Client: The target is the Allophanate hydrolase C-terminal domain-containing protein from Pseudomonadota.

Target sequence: MIISNHSSAQIMQIAVVGAHLAGMPLHYQLTDRGCHFIKACKTASSYRLYALANTNPSKPGLVRVSEAGVAIDLEVYEMPIIEVGSFLNLIGHPLGLGSVELDDGAWVKGFICEPQAIISGVDISQFGGWRPYVRGLG

Starting minibinder: MFDNPPRNVRTTLEIIARFPTKEHQIETLEFFLANLEWMRRELEKSGQSEAEKARIRAQIAAFKVEVRRRIAALKRQLQ

Predicted structure:
């Protein structure tokens, strides 16, 4: 048995926390790329979530913290590797893809936020996720 | 200027159907309706031709019908 510590040469997992969640404005960027849904779960209790200023559509920023973190709702998808480059090109400052710890201790690639962006953002971690926050707005 | 509307809603409906409760499914679908309406408003503000706007507007309207039908079915199952 050969066990690889690399992802499959053809797919990788990506965790989304905001505009790419099912039903959100950018979810089609996943479905148009042949992504498959894996699960809805939470981050480890080491995160804060911020509503970012000046985004359209509205987007959150996920930030890992050393204290006062909470678990944040997310969804995990598999994306074909060939699609990752074009997907990454759609992601603009202050967001990027980094490593995110899930509530089961696994690490997956997912949306993270430049720390500077939280200065103008609103801490929305009390809502536990983007969907509950947006629901409360309207 | 923004992305085109989704090419189909069926994949998103299939994903939402895997959520653990009907209440969660309904809430997500209702947000999806609000997003489709947001997309319609962004379309009207865009620089696309009137012919393209008419085509996409009709597409969004058809998607809303599909989503509303799903919500109604789930709500009946909860009564």

Consultant: All the structures and binding outcomes we discuss are computed predictions, and none comes from an assay.

Client: The first binder mutant has T11R in helix 1, with E27W and W38H in helix 2. How does it compare?

Consultant: The starting design, our baseline, has no reliable placement on the target, so the old residues have no known partners. The calculation disfavors the mutant. It is also unplaced, leaving no contacts to explain why.

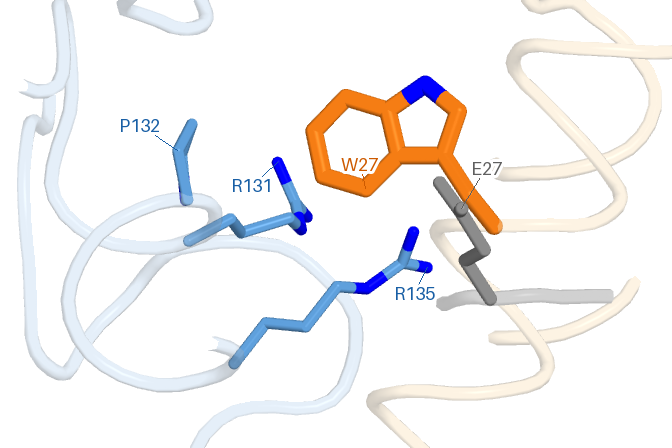
E27W near target R131 and R135, with the old side chain gray, the new one orange and target residues blue. The close-ups each come from a single predicted structure, whose polar contacts are dashed; the discussion ignores those that don't recur across predictions.

Client: What about N4V in the opening loop and P6I in helix 1?

Consultant: Neither old residue has a dependable contact. This pair is disfavored, and the added hydrophobic side chains bring no settled binding mode.

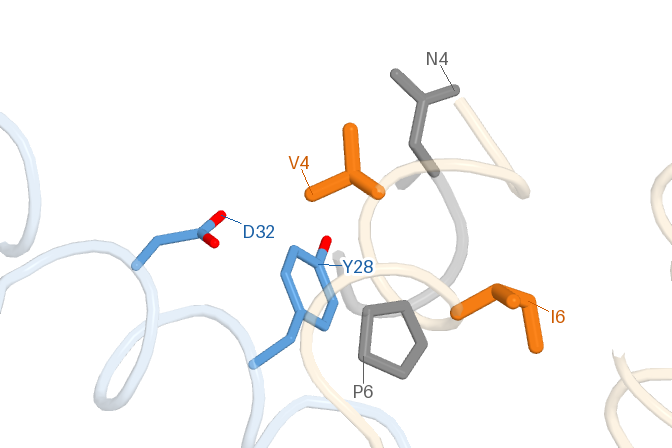
N4V and P6I, with target Y28 and D32.

Client: And F19Y, in the loop after helix 1, with E27G and N35L in helix 2?

Consultant: Their original partners are likewise unknown. The mutant is disfavored and its placement stays uncertain. Glycine may weaken the helix, but that swap isn't tested alone.

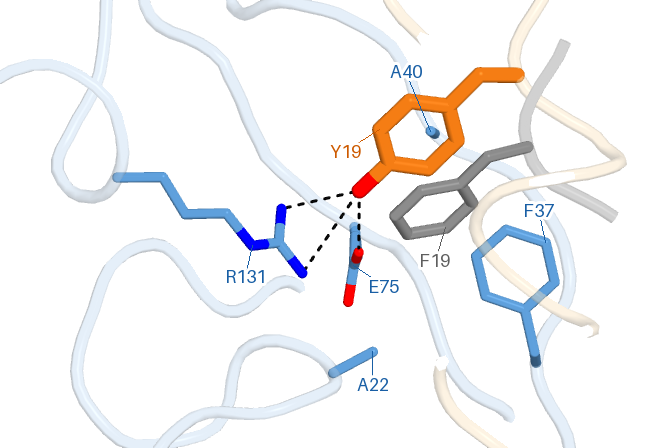
F19Y, with target A22, F37, A40 and E75.

Client: Suppose D3V, in the opening loop, joins E27S and E42A.

Consultant: These remove acidic side chains with no established partners. The calculation disfavors the combination. Shedding that negative charge doesn't yield a trustworthy complex.

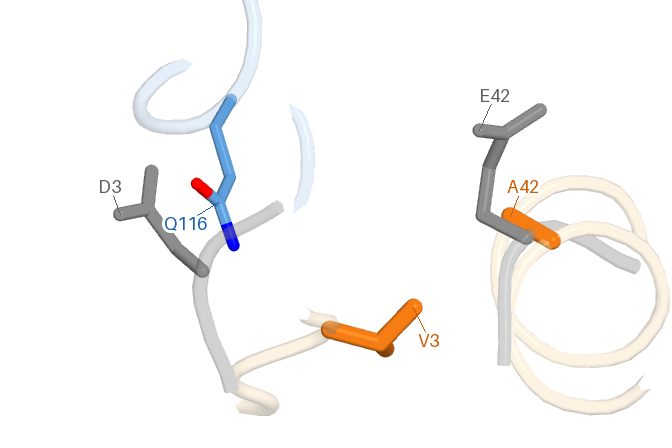
D3V and E42A near target Q116, with the old binder laid onto the new pose.

Client: How about D3I with T28E in helix 2?

Consultant: No contacts can be assigned to D3 or T28. The result is disfavored, again without a clear docking position, so we keep the starting design.

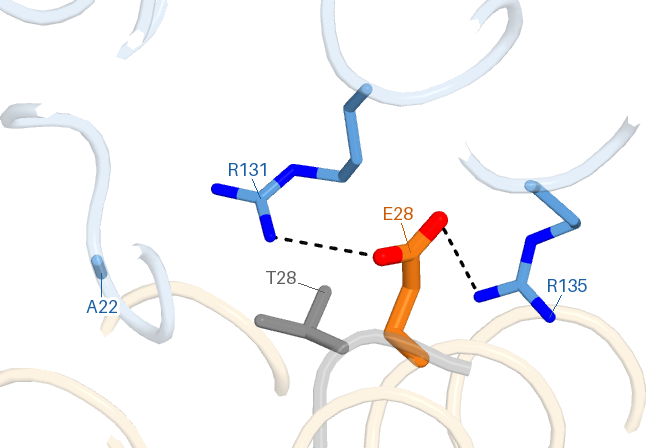
T28E, with target A22, R131 and R135.

Client: What happens with R18Q in helix 1, plus T28V and M39F in helix 2?

Consultant: The old residues have no defined partners. This mutant is favored by the calculation and becomes the baseline. An interface now emerges: Q18 rests against target F37, V28 against target A22 and R131, and F39 against target P25 and Y28.

Valine replaces threonine's hydroxyl with a methyl, which plausibly suits alanine and the hydrocarbon stretch of arginine. Losing the charge at 18 or adding a ring at 39 may also help, but the credit is shared.

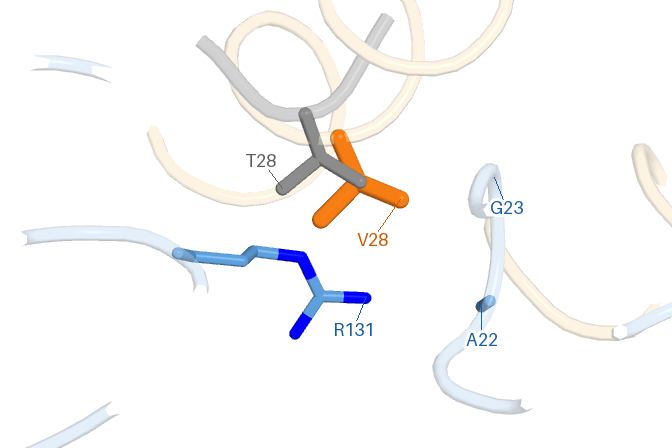
T28V, with target A22, G23 and R131.

Client: Next is P5F near the start of the chain, with V67A in helix 3.

Consultant: Neither old residue touches the target consistently. The calculation strongly favors the pair, and both swaps are carried forward.

The new side chains make no lasting contact either. Elsewhere, binder N8 gains a hydrogen bond to target D32, while binder E27 and N35 settle against target R131 and G23, respectively. Binder N4 loses its packing and backbone hydrogen bond with target Y28, and binder F32 eases off target G23. The benefit seems indirect, perhaps from a change in how the binder folds or sits.

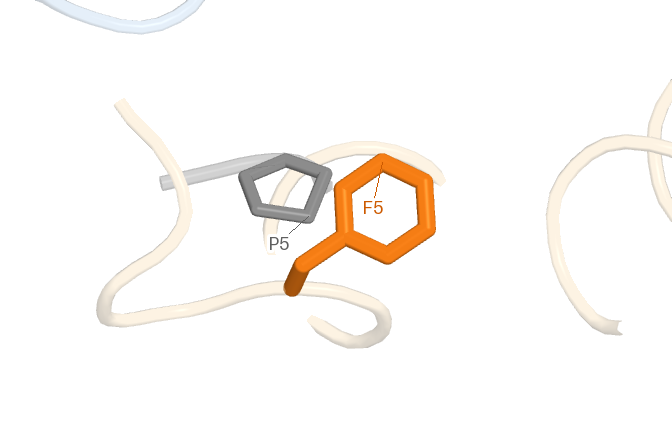
P5F, with the old binder laid onto the new pose and no target residue near enough to draw.

Client: What if Q18R is combined with F31L in helix 2?

Consultant: Q18 lies against target F37, and F31 nestles among target G23, M24, R131, V134 and R135. The mutant is strongly disfavored.

R18 still meets F37, but L31 no longer reaches G23 or V134. Binder F32 regains target G23, while binder I15, F19 and E27 lose target Y77, E75 and R131, respectively. Leucine may be too small for this site, though the returning arginine could contribute.

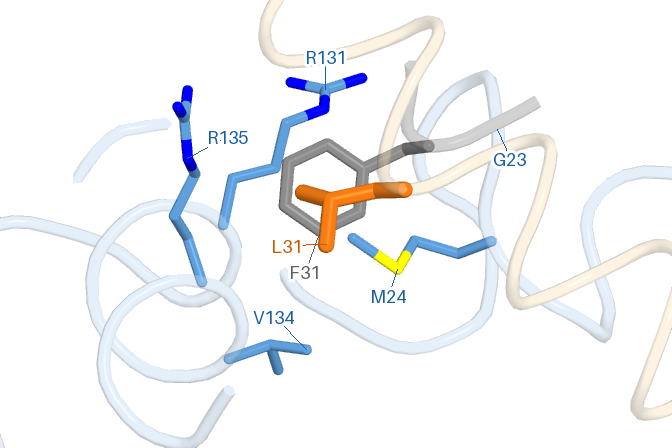
F31L, with target G23, M24, R131, V134 and R135.

Client: How do I16M in helix 1 and F19L fare?

Consultant: I16 only grazes target A22, whereas F19 fits against target A22, F37, A40 and E75. The calculation disfavors this pair by a wide margin, and the binder's position becomes uncertain. I suspect leucine cannot replace the broad aromatic face, although I16M is also present.

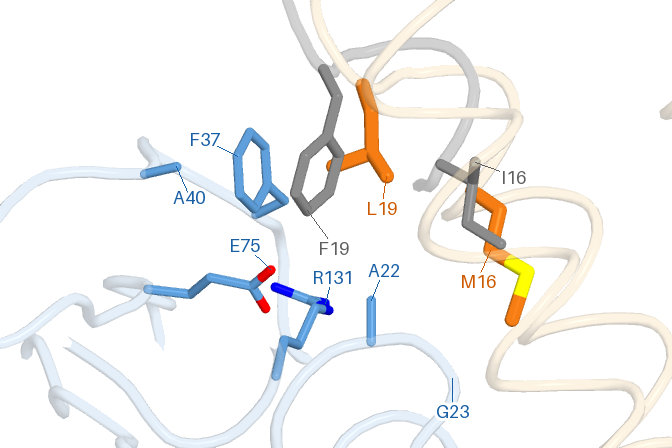
F19L and I16M, with target A22, F37, A40 and E75.

Client: And N4P with Q18R?

Consultant: N4 hydrogen-bonds to target D32, and Q18 touches target F37. This is heavily disfavored, with no dependable complex remaining. Proline cannot donate that hydrogen bond and restricts the backbone. Q18R has now appeared in two disfavored mutants, though never alone.

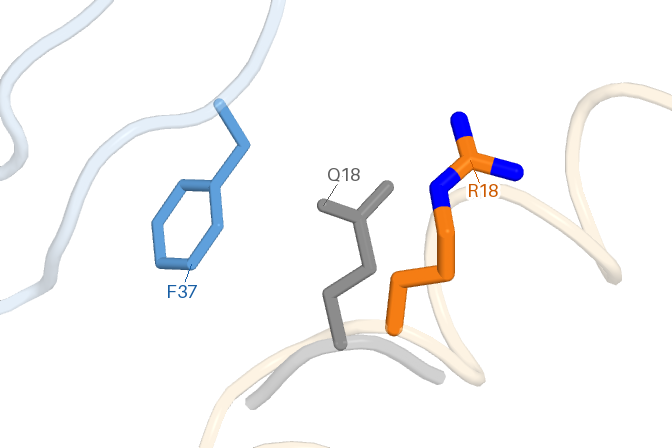
Q18R near target F37, with the mutant laid onto the baseline's pose.

Client: What about I15A in helix 1 with F31L?

Consultant: I15 contacts the target aromatics F37 and Y77, while F31 occupies the site around target M24 and V134. The calculation strongly disfavors the mutant and cannot place it reliably. Shrinking both side chains probably leaves gaps in two separate hydrophobic patches.

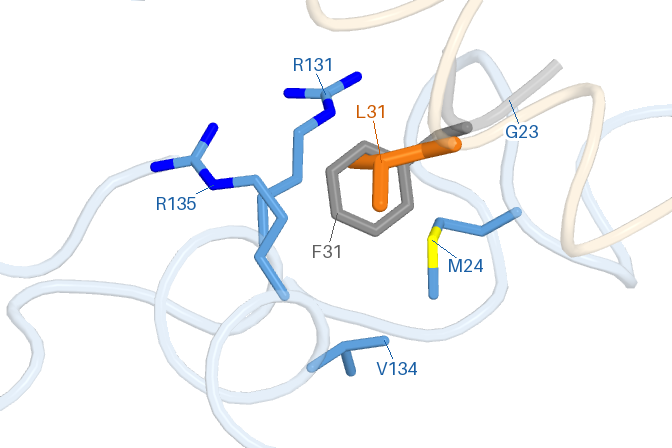
F31L, with target G23, M24, R131, V134 and R135.

Client: Take E27R with N35F.

Consultant: E27 leans on target R131 and forms a salt bridge with target R135. N35 touches target G23 and M24, hydrogen-bonding to the M24 backbone. The mutant is sharply disfavored and loses its defined placement. Arginine would bring positive charge toward two arginines, and phenylalanine would trade a hydrogen bond for bulk. Either could be responsible.

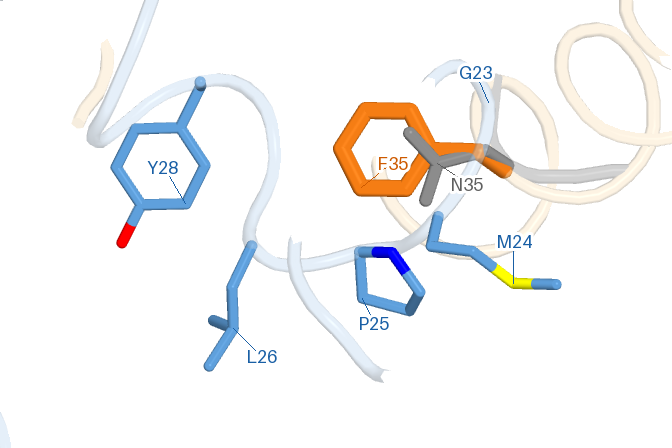
N35F near target G23, M24 and P25, with the mutant laid onto the baseline's pose.

Client: What does E27Q do alongside W38I?

Consultant: E27 supplies that salt bridge, and W38 rests on target P25. These swaps are strongly disfavored too, leaving the docking unresolved. Glutamine keeps glutamate's shape without its charge, and isoleucine lacks the flat ring that often suits proline, so two useful interactions may be lost together.

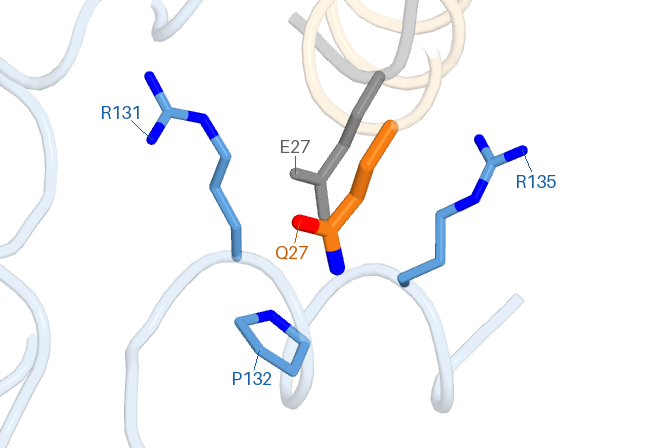
E27Q, with target R131, P132 and R135.

Client: How about I16V, F19H and V28A?

Consultant: I16 brushes target A22, F19 covers the patch around target F37, and V28 meets target A22 and R131. The calculation comes out heavily against this mutant.

V16 still brushes A22. H19 keeps F37 and hydrogen-bonds to target E75, but loses A22 and A40. A28 only skims target A22, G23 and R131. The new hydrogen bond apparently fails to repay the lost nonpolar packing.

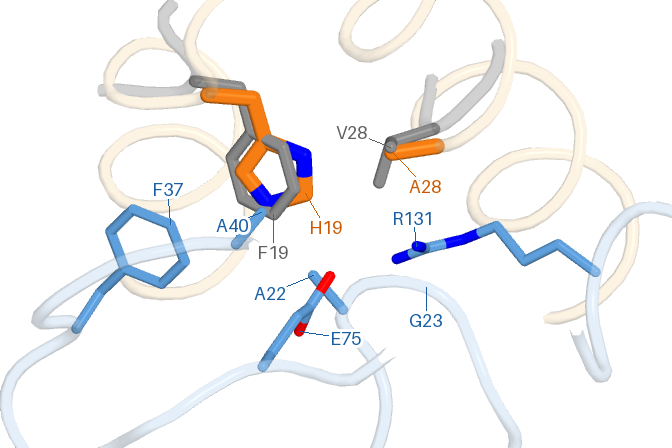
F19H and V28A, with target A22, F37, A40, E75 and R131.

Client: And I16M with E30D and F39E in helix 2?

Consultant: I16 has only its glancing contact, E30 has no regular partner, and F39 by now just grazes target P25. The mutant is disfavored.

M16 still skims target A22, while D30 and E39 make no persistent contact. Binder V28 loses target A22, and binder N35 loses target G23, suggesting a shift in helix 2. I16M is compatible with docking here, which makes F19L the likelier culprit in their earlier pairing.

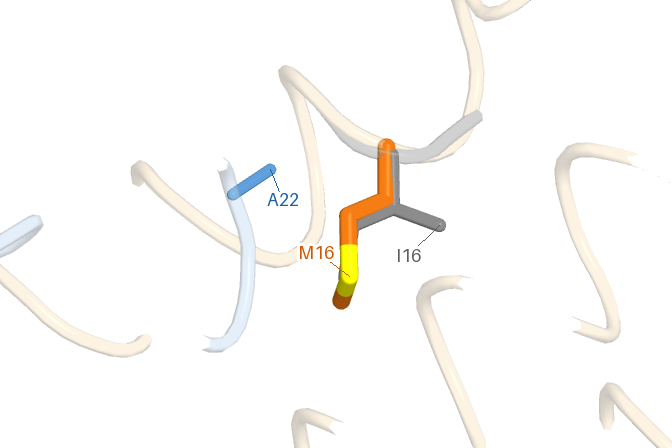
I16M, with target A22.

Client: What comes of I15F, F31Y and F32Q?

Consultant: I15 sits against target F37 and Y77, F31 fills its site by target M24 and V134, and F32 lightly touches target G23. This combination is strongly disfavored, and no credible placement survives. A ring may crowd position 15, tyrosine may bury an unpaired hydroxyl, and glutamine may weaken the binder's own packing. These effects can't be separated.

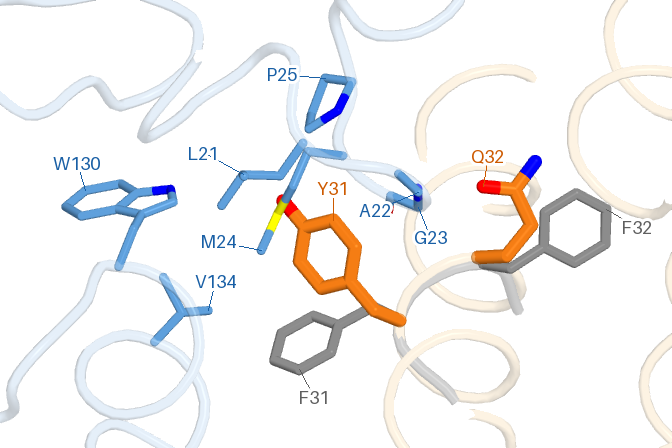
F31Y and F32Q near target G23, M24 and V134, with the mutant laid onto the baseline's pose.

Client: Consider T11R, V28M and E30N.

Consultant: T11 touches target T31, V28 lies against target A22 and R131, and E30 has no consistent contact. The calculation strongly disfavors them, and the complex becomes ill-defined. Long side chains may not fit where compact threonine and valine sit.

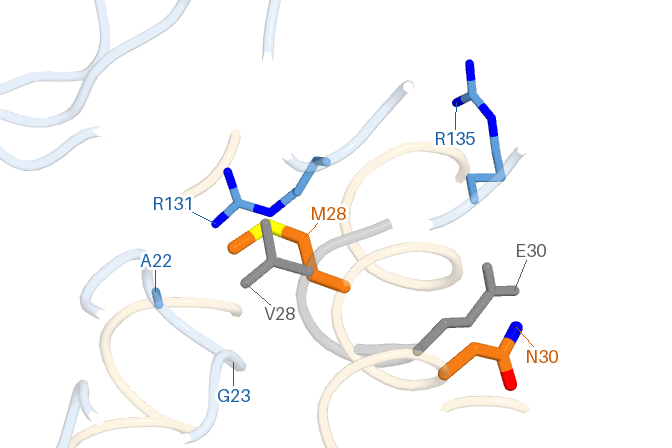
V28M and E30N, with target A22, G23, R131 and R135.

Client: What about F39M with Q48R, in the loop after helix 2?

Consultant: F39 makes only marginal contact with target P25, and Q48 stays clear of the target. The calculation favors this mutant, making it the baseline.

Neither new residue holds a contact, but binder T12 gains a hydrogen bond to target H27. The contacts don't show how the swaps cause this. Since methionine was the starting residue, the ring at 39 is evidently dispensable in this design.

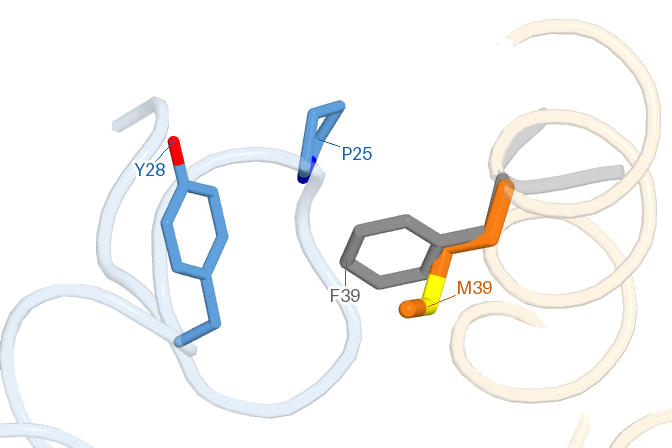
F39M, with target P25 and Y28.

Client: And T12S in helix 1 with F19M?

Consultant: T12 both touches and hydrogen-bonds to target H27, while F19 spans target A22, F37, A40 and E75. The pair is disfavored.

S12 loses the hydrogen bond and only brushes target H27 and T31. M19 retains just F37, and binder E27 slips off target R131. Threonine's methyl may help orient its hydroxyl, and flexible methionine seems to cover less surface than phenylalanine.

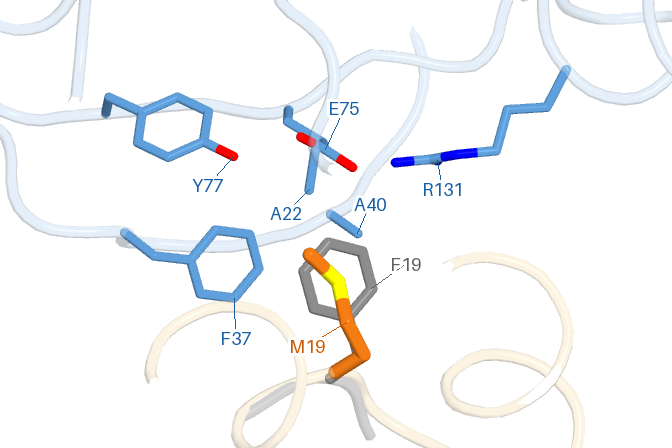
F19M, with target A22, F37, A40 and E75.

Client: Which design is best overall?

Consultant: The one carrying P5F, R18Q, T28V, Q48R and V67A. The calculation strongly favors it over the start and predicts its interface with confidence.

Final sequence: MFDNFPRNVRTTLEIIAQFPTKEHQIEVLEFFLANLEWMRRELEKSGRSEAEKARIRAQIAAFKVEARRRIAALKRQLQ

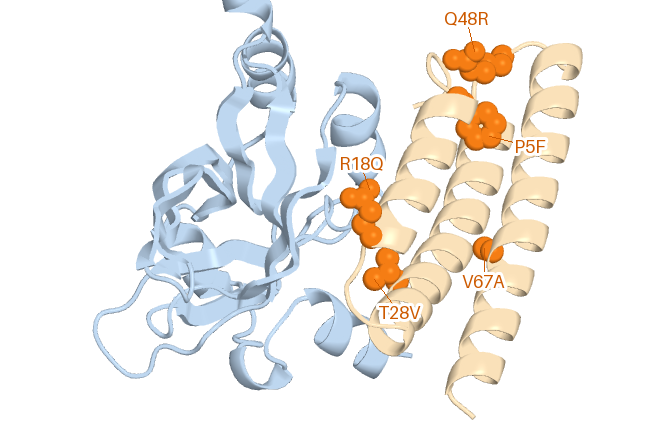
The final complex, with the target pale blue, the binder pale orange and side chains that differ from the start as orange spheres.

Client: So what does this target want from a binder?

Consultant: The predictions favor phenylalanine at two binder positions: F19 against target A22, F37, A40 and E75, and F31 among target G23, M24, R131, V134 and R135. Around them, they favor branched hydrophobic residues, with I15 on target F37 and Y77 and V28 on target A22 and R131. Neutral Q18 also meets target F37, and aromatic W38 covers target P25.

The favored polar contacts are an acidic residue at 27 for target R135, and small hydrogen-bonding residues toward the binder's start: N4 and N8 for target D32, and T12 for target H27. Compact T11 rests on target T31.

The predictions argue against replacing either of those phenylalanines, shrinking or enlarging positions 15 and 28, removing the charge at 27, or placing proline at 4 or arginine at 18. Since the swaps come in groups, each of these preferences is an inference. Positions without target contact deserve attention as well, because the pair P5F and V67A brings a large predicted gain.